# Substitutions in an antibody Fv directed at a universal stress protein

The target is a UspA-family nucleotide-binding universal stress protein from Halobacteria.

Target sequence: MDRALVVIDDTDTHRDLLAEAGEFARNGDADLVVMAWTTPETAEESNDAIQWVEEMEGTRFEETDATTVTRRFAEEFAADVLEDGDVDVSVEPVITDDGDLDEAILSTADRLACDHVFLVGRKRSPTGKAIFGDVAQRVLLNFDGPVTVTVQ

Starting Fv, numbered sequentially along each chain: VH: EVQLVQSGAEVKKPGSSVKVSCKASGGTSSSLSISWVRQAPGQGLEWMGGINLSQGTTNYAQKFQGRVTITADESTSTAYMELSSLRSEDTAVYYCARLVIDAETFSFGLDSWGQGTLVTVSS VL: NFMLTQPHSVSESPGKTVTISCTRSSGSISFHYVYWYQQRPGSAPTTVIYRYNNRPSGVPDRFSGSIDSSSNSASLTISGLKTEDEADYYCQSHDYRRRAIVFGGGTKLTVL

Predicted starting complex, target first:
Amino acid sequence: MDRALVVIDDTDTHRDLLAEAGEFARNGDADLVVMAWTTPETAEESNDAIQWVEEMEGTRFEETDATTVTRRFAEEFAADVLEDGDVDVSVEPVITDDGDLDEAILSTADRLACDHVFLVGRKRSPTGKAIFGDVAQRVLLNFDGPVTVTVQ
Amino acid sequence: EVQLVQSGAEVKKPGSSVKVSCKASGGTSSSLSISWVRQAPGQGLEWMGGINLSQGTTNYAQKFQGRVTITADESTSTAYMELSSLRSEDTAVYYCARLVIDAETFSFGLDSWGQGTLVTVSS
Amino acid sequence: NFMLTQPHSVSESPGKTVTISCTRSSGSISFHYVYWYQQRPGSAPTTVIYRYNNRPSGVPDRFSGSIDSSSNSASLTISGLKTEDEADYYCQSHDYRRRAIVFGGGTKLTVL
Repeated sequence: MDRALVVIDDTDTHRDLLAEAGEFARNGDADLVVMAWTTPETAEESNDAIQWVEEMEGTRFEETDATTVTRRFAEEFAADVLEDGDVDVSVEPVITDDGDLDEAILSTADRLACDHVFLVGRKRSPTGKAIFGDVAQRVLLNFDGPVTVTVQ
Repeated sequence: EVQLVQSGAEVKKPGSSVKVSCKASGGTSSSLSISWVRQAPGQGLEWMGGINLSQGTTNYAQKFQGRVTITADESTSTAYMELSSLRSEDTAVYYCARLVIDAETFSFGLDSWGQGTLVTVSS
Repeated sequence: NFMLTQPHSVSESPGKTVTISCTRSSGSISFHYVYWYQQRPGSAPTTVIYRYNNRPSGVPDRFSGSIDSSSNSASLTISGLKTEDEADYYCQSHDYRRRAIVFGGGTKLTVL
């Protein structure tokens, strides 16, 4: 493992996943790429938030948009979970529809030369069976390399 | 720290208007924003709108658009909320609170709440 | 338009831990941030959490906040419950397009 992609969201399971990925990266002398994502709809809401502050304070924020907000989330999340250490960590904000998240993960991993993917698989059934969500299943089937999945 | 003091309780008839004041003291910040929140008896909090005293920028909750007018006098650090065409359903405690604008997170919160003003609308 | 849904009431014994949920019906809760307010009977509300997990000065560290994107919810957790924690608790978020603050319906906490 030379570079791992870790897909995050703001849950305790994703915090545990990132902490585990950090251990693997440290032990293997590997880099981490922390991928956070948002939808185009949420991105529009983030731009509305920026504009509301601008209107209320009578100011303009240059070069600040939904990508900047998503990047800040990933940076803060990684800083909260990963201790100061010798792991090289970068963040990758992505805007994608929920239905396209698997393609975004695969293309990001390819573009950044990641050879391992860490993600959370979500339960879809109220019966309590461990079921991977559609995203985790599609990444497992299409990624050329190890995929670590934590099921919640 | 900013302290907010509101005008006294009022009893109103249906169809009239009420104007509640909220005076700020104790702060030295250059920009002050005030929100208005009401609470009907036994009910939850309901945001009505707010104003930035320096910029004059106002926002209103959609439910109150056309009936509420929020104004301010920056020289006295006082915000005003006027609610027109009063109905018995407008009986509530009306609070002002300092609107805290967080430019790092682009979010809005409330702190420094006033004591509340009871407005009773009786037929 | 969206709603913030809270349980109507929760109860727990002194010294125990309680969690109050706040679920957003549409739009990601992670990018809107969540504020929490406490209102004791007969009093104005006070802020107990800002930015989803930060405490104002004077709020005990037994009050904490969190967000769970998978359920699109925020939580207020109160550990070491005291009788003075008996109050109504409101979550708050934003409708940025409409330039509006939105409250949850409120949760009555009873300490038995």

All structures and effects described here are computational predictions, and none has been confirmed by experiment.

## Round 1: heavy-chain I101V, light-chain S30T

Heavy-chain I101V with light-chain S30T leaves predicted binding essentially unchanged. In CDR-H3, the shorter Val101 keeps target Val53 and Glu57 but loses Met56, while Thr30 in CDR-L1 rests more fully against target Asp10. The starting design remains the baseline.

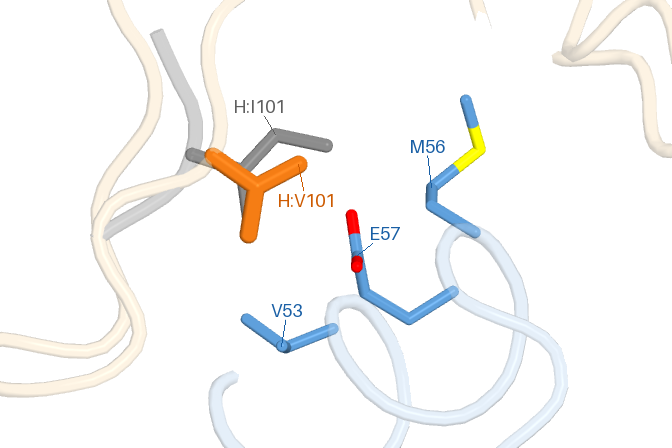
Heavy-chain I101V, with the old side chain gray, the new one orange, and target Val53, Met56 and Glu57 blue. These views use one predicted model apiece and draw its polar contacts as dashes; a bond that most other predictions lack is treated as absent in the text.

## Round 2: heavy-chain E104Y, light-chain Y96F

Together, heavy-chain E104Y and light-chain Y96F are predicted to improve binding. Glu104 offers only a backbone hydrogen bond to target Arg72. Tyr104 keeps it, packs against Arg72 and Glu76, and hydrogen-bonds to Glu75, so a neutral ring plausibly suits this acidic patch better. In CDR-L3, Phe96 retains the tyrosine's contacts with target Asp48, Ala49 and Trp52. Both substitutions enter the baseline.

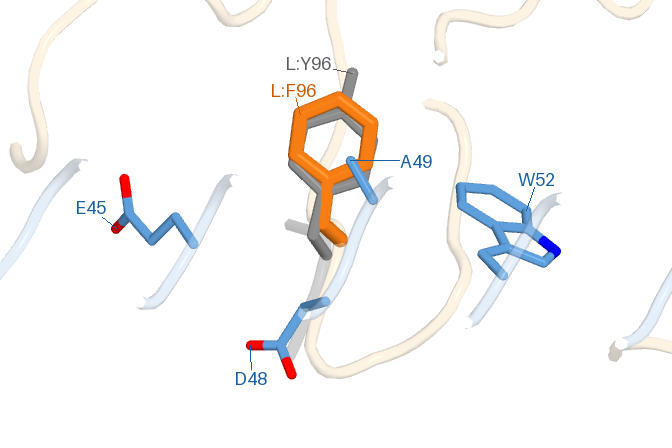
Light-chain Y96F beside target Glu45, Asp48, Ala49 and Trp52.

## Round 3: heavy-chain T58A, F106Y, F108L, light-chain R99K

Predicted affinity decreases sharply with heavy-chain T58A, F106Y and F108L plus light-chain R99K. In the baseline, Phe106 and Phe108 of CDR-H3 cover a hydrophobic target surface including Ile50, Trp52, Val53 and Met56. Arg99 pairs with target Glu55, and Thr58 makes no lasting contact. Disturbed aromatic packing may be responsible, but the variant cannot be placed reliably. It is discarded.

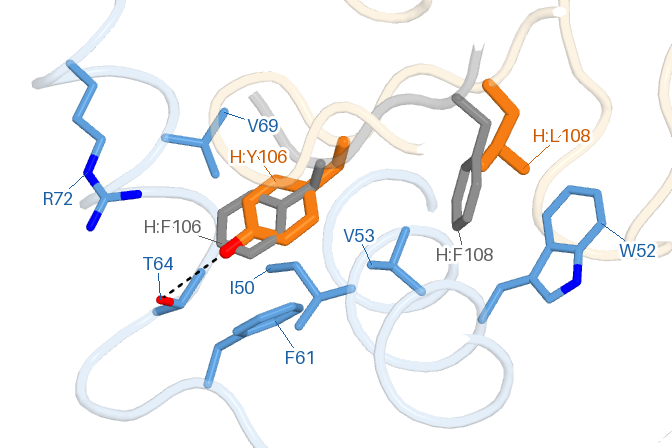
Heavy-chain F106Y and F108L among target Ile50, Trp52, Val53 and Phe61.

## Round 4: heavy-chain A103T

With heavy-chain A103T alone, the Fv is predicted to bind better. Alanine and threonine both touch target Phe61 and form a backbone hydrogen bond to Arg72, so the contacts do not explain the gain. Thr103 is carried forward.

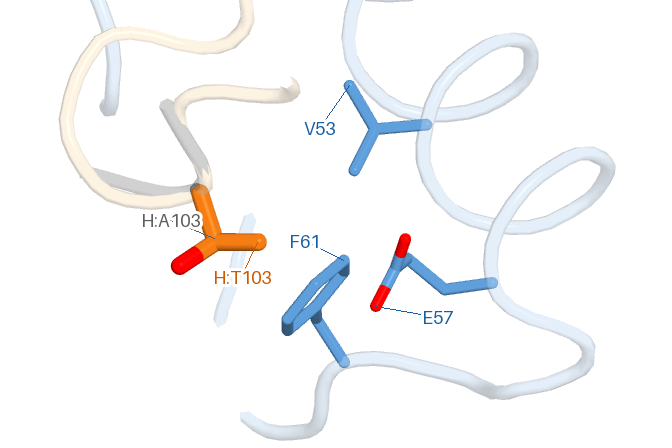
Heavy-chain A103T near target Val53, Glu57 and Phe61.

## Round 5: heavy-chain F106D, light-chain H32Y

Heavy-chain F106D with light-chain H32Y is predicted to impair binding severely. Aspartate puts a charge where Phe106 meets target Ala49, Ile50, Val53, Phe61 and Val69, and burying it is probably costly. The replaced His32 also supplies a hydrogen bond to target Glu45. No trustworthy complex emerges, and the baseline stands.

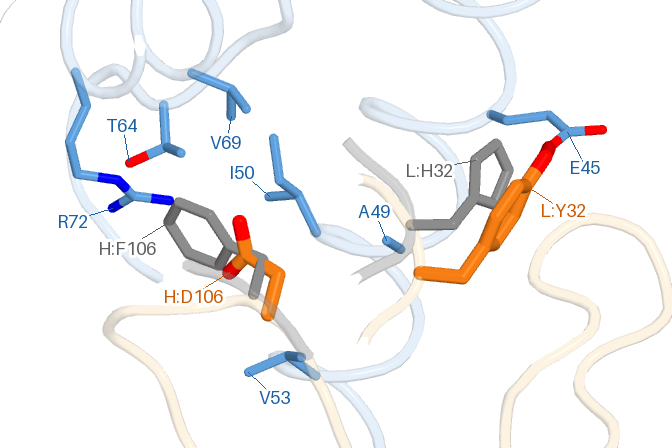
Heavy-chain F106D and light-chain H32Y with target Glu45, Ile50, Val53 and Val69.

## Round 6: heavy-chain Y104D, light-chain R99F

Predicted binding is greatly reduced by heavy-chain Y104D and light-chain R99F. Asp104 would bring negative charge toward target Glu75 and Glu76, while Phe99 cannot reproduce the arginine's salt bridge to target Glu55. These explanations are tentative because the variant's position on the target is uncertain. Neither substitution is kept.

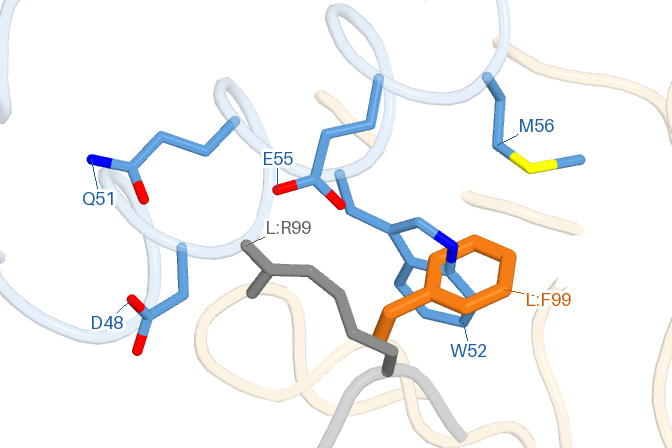
Light-chain R99F, laid onto the baseline pose, near target Asp48, Trp52 and Glu55.

## Round 7: heavy-chain Y104E

Heavy-chain Y104E decreases predicted affinity. The backbone hydrogen bond to target Arg72 survives, but the ring's packing and the hydrogen bond to Glu75 disappear. This reversal isolates half of round 2 and supports a contribution from the side chain of Tyr104, which stays.

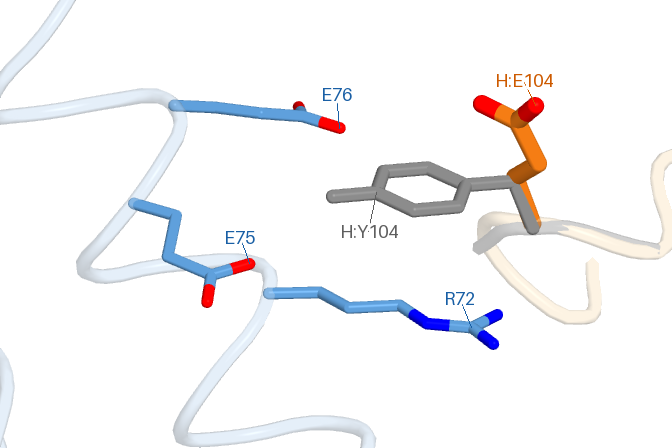
Heavy-chain Y104E beside target Arg72, Glu75 and Glu76.

## Round 8: heavy-chain N52I, Y104E, T105I, F106V

A variant carrying heavy-chain N52I, Y104E, T105I and F106V is predicted to bind much worse. Val106 reaches only target Ala49, leaving most of the phenylalanine's site unfilled. Ile52 in CDR-H2 loses the hydrogen bond to the target Met56 backbone, Glu104 again forfeits the tyrosine's contacts, and position 105 stays peripheral. The losses probably accumulate, and the baseline is retained.

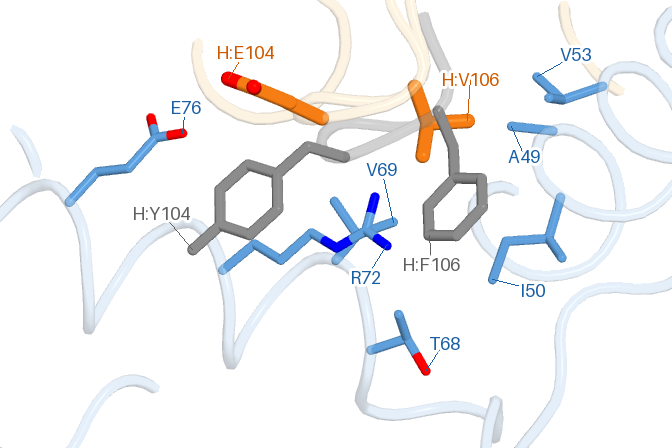
Heavy-chain F106V and Y104E with target Ala49, Val53, Arg72 and Glu76.

## Round 9: heavy-chain Y104V, light-chain F96Y

Combining heavy-chain Y104V with light-chain F96Y is predicted to impair binding greatly. Val104 only grazes target Arg72, lacking even the backbone hydrogen bond, and Tyr96 loses contact with target Glu45. Light-chain Phe31 also leaves target Thr38, Thr70 and Phe73, suggesting a wider shift. The pair is dropped.

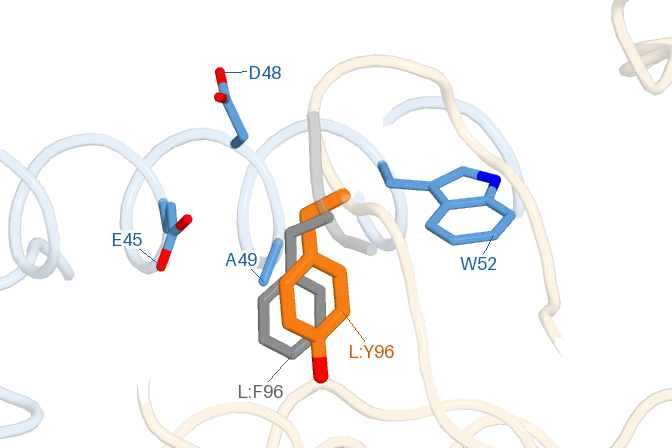
Light-chain F96Y near target Glu45, Asp48, Ala49 and Trp52.

## Round 10: heavy-chain I51W, F108V, light-chain Y52N, F96M

Heavy-chain I51W and F108V with light-chain Y52N and F96M reduce predicted binding. Val108 keeps target Trp52 but loses Val53 and Met56. Light-chain Asn52 and Met96 give up target Phe73 and Glu45, respectively, and heavy-chain Trp51 adds no stable contact. Thinner packing is a likely cause, though no single substitution can be blamed. The baseline holds.

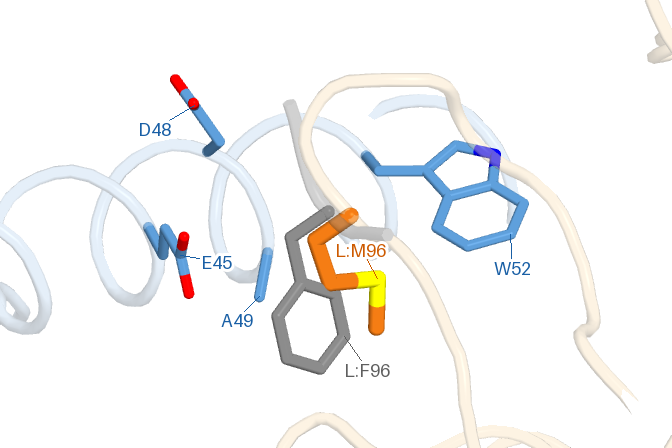
Light-chain F96M beside target Glu45, Asp48, Ala49 and Trp52.

## Round 11: light-chain F96Y

On its own, light-chain F96Y decreases predicted affinity. The ring still meets target Asp48, Ala49 and Trp52 but no longer Glu45, so the added hydroxyl may fit poorly. The decline is smaller than in round 9, implying that Y104V adds to the loss there. Phe96 stays.

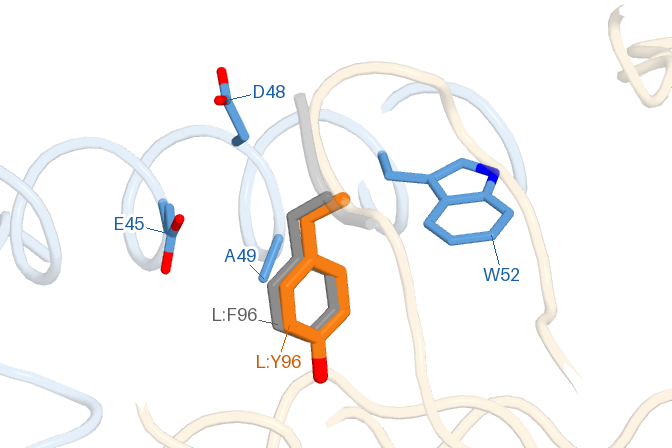
Light-chain F96Y with target Glu45, Asp48, Ala49 and Trp52.

## Round 12: heavy-chain I51V, F106Y, light-chain F31P, Y33W

With heavy-chain I51V and F106Y plus light-chain F31P and Y33W, the Fv is predicted to bind far worse. Val51 remains marginal, while Tyr106 keeps most of its packing and hydrogen-bonds to target Arg72. CDR-L1 changes more: Pro31 trades target Thr38, Thr70 and Phe73 for Asp10, and light-chain His32 loses target Glu45. Broad new packing by Trp33, including target Thr42, Glu45 and Ser46, apparently cannot compensate. The variant is set aside.

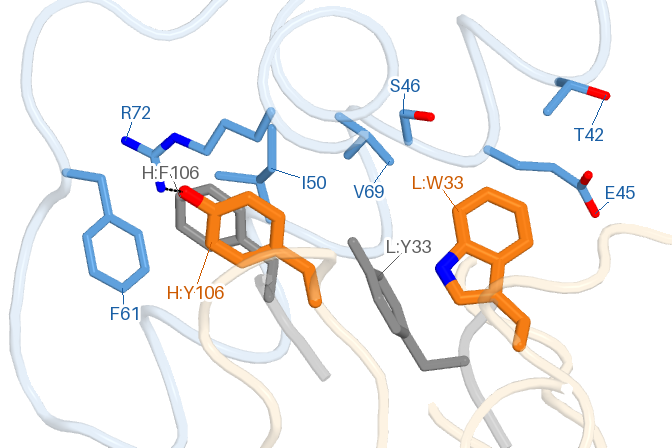
Heavy-chain F106Y and light-chain Y33W among target Thr42, Glu45, Phe61 and Arg72.

## Round 13: heavy-chain S31N, S107T, light-chain Y52N, R97S

Heavy-chain S31N and S107T with light-chain Y52N and R97S increase predicted affinity. Asn31 in CDR-H1 hydrogen-bonds to target Glu57, which serine only brushes. Thr107 makes no persistent contact, Ser97 remains at the fringe, and light-chain Asn52 loses target Phe73. The new hydrogen bond may explain the gain, but it is not tested separately. All four join the baseline.

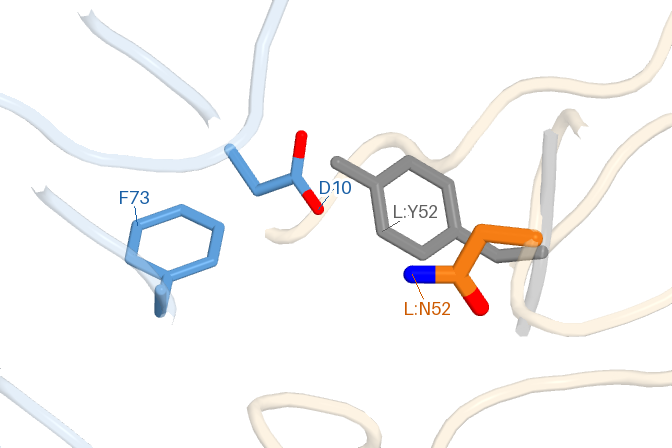
Light-chain Y52N near target Asp10 and Phe73.

## Round 14: light-chain R99K

Predicted binding is about the same after light-chain R99K. Like arginine, lysine lies against target Trp52 and forms a salt bridge with Glu55, suggesting that either long, positive side chain serves. The baseline keeps Arg99.

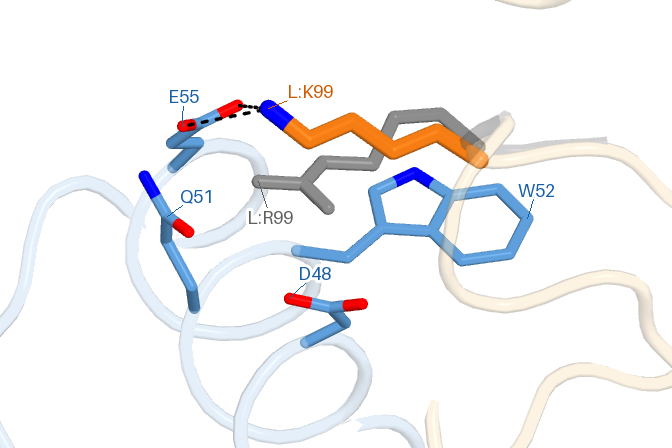
Light-chain R99K beside target Asp48, Gln51, Trp52 and Glu55.

## Round 15: heavy-chain T57V, I101W, light-chain F31M, D95Y

Heavy-chain T57V and I101W together with light-chain F31M and D95Y are predicted to impair binding. Val57 lacks threonine's hydroxyl and loses the hydrogen bond to the target Glu55 backbone. Met31 retains target Thr42 and Phe73 but loses Thr38, Val69 and Thr70, and Tyr95 finds no steady partner. Trp101 gains target Met56 and a hydrogen bond to Glu57, seemingly too little in return. None is adopted.

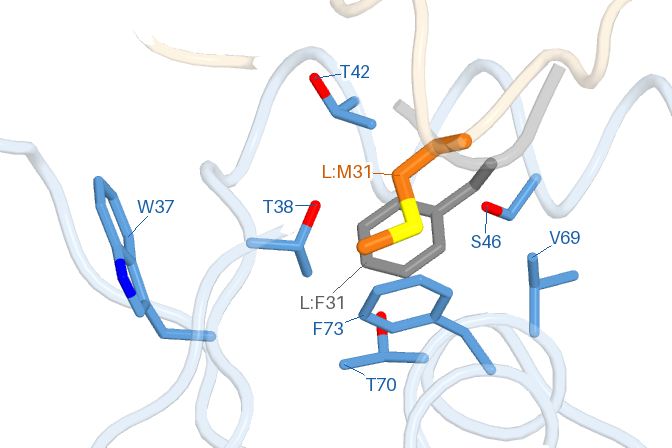
Light-chain F31M among target Thr38, Thr42, Val69, Thr70 and Phe73.

## Round 16: heavy-chain Y104T

Predicted affinity decreases with heavy-chain Y104T. Only the backbone hydrogen bond to target Arg72 remains. Since neutral threonine falls short as glutamate does, the advantage of tyrosine probably involves its reach and packing, beyond avoiding a negative charge. Tyr104 is retained.

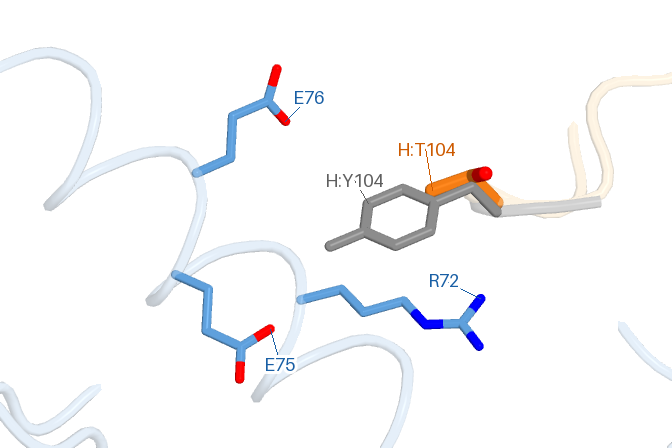
Heavy-chain Y104T beside target Arg72, Glu75 and Glu76.

## The final design and what the predictions favor

The best design is the round 13 baseline, which is predicted to bind far better than the start. It carries heavy-chain S31N, A103T, E104Y and S107T, and light-chain Y52N, Y96F and R97S.

Final sequence: VH: EVQLVQSGAEVKKPGSSVKVSCKASGGTSSNLSISWVRQAPGQGLEWMGGINLSQGTTNYAQKFQGRVTITADESTSTAYMELSSLRSEDTAVYYCARLVIDTYTFTFGLDSWGQGTLVTVSS VL: NFMLTQPHSVSESPGKTVTISCTRSSGSISFHYVYWYQQRPGSAPTTVIYRNNNRPSGVPDRFSGSIDSSSNSASLTISGLKTEDEADYYCQSHDFSRRAIVFGGGTKLTVL

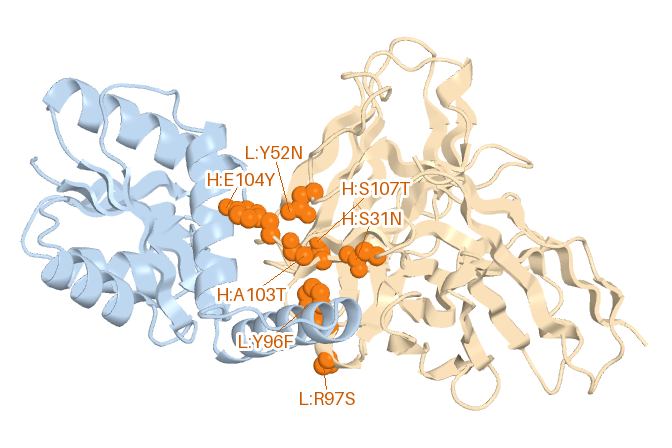
The final complex, with the target pale blue, the binder pale orange, and side chains that differ from the start as orange spheres.

The predictions favor aromatic side chains against the target's helices. Heavy-chain Phe106 and Phe108 cover the hydrophobic surface around target Val53, and light-chain Phe31 lies against target Phe73, although all three are varied only in combinations. Single substitutions give firmer support to heavy-chain Tyr104 beside target Arg72, Glu75 and Glu76, to heavy-chain Thr103, and to phenylalanine over tyrosine at light-chain position 96.

Around this core, the favored designs give acidic target residues polar partners: arginine or lysine at light-chain position 99 for Glu55, light-chain His32 for Glu45, and possibly heavy-chain Asn31 for Glu57. They also preserve hydrogen bonds from heavy-chain Asn52 and Thr57 to the target backbone. The predictions disfavor variants that shrink the core aromatics, place acidic side chains at heavy-chain position 104 or 106, or gain bulky new contacts while giving up established ones.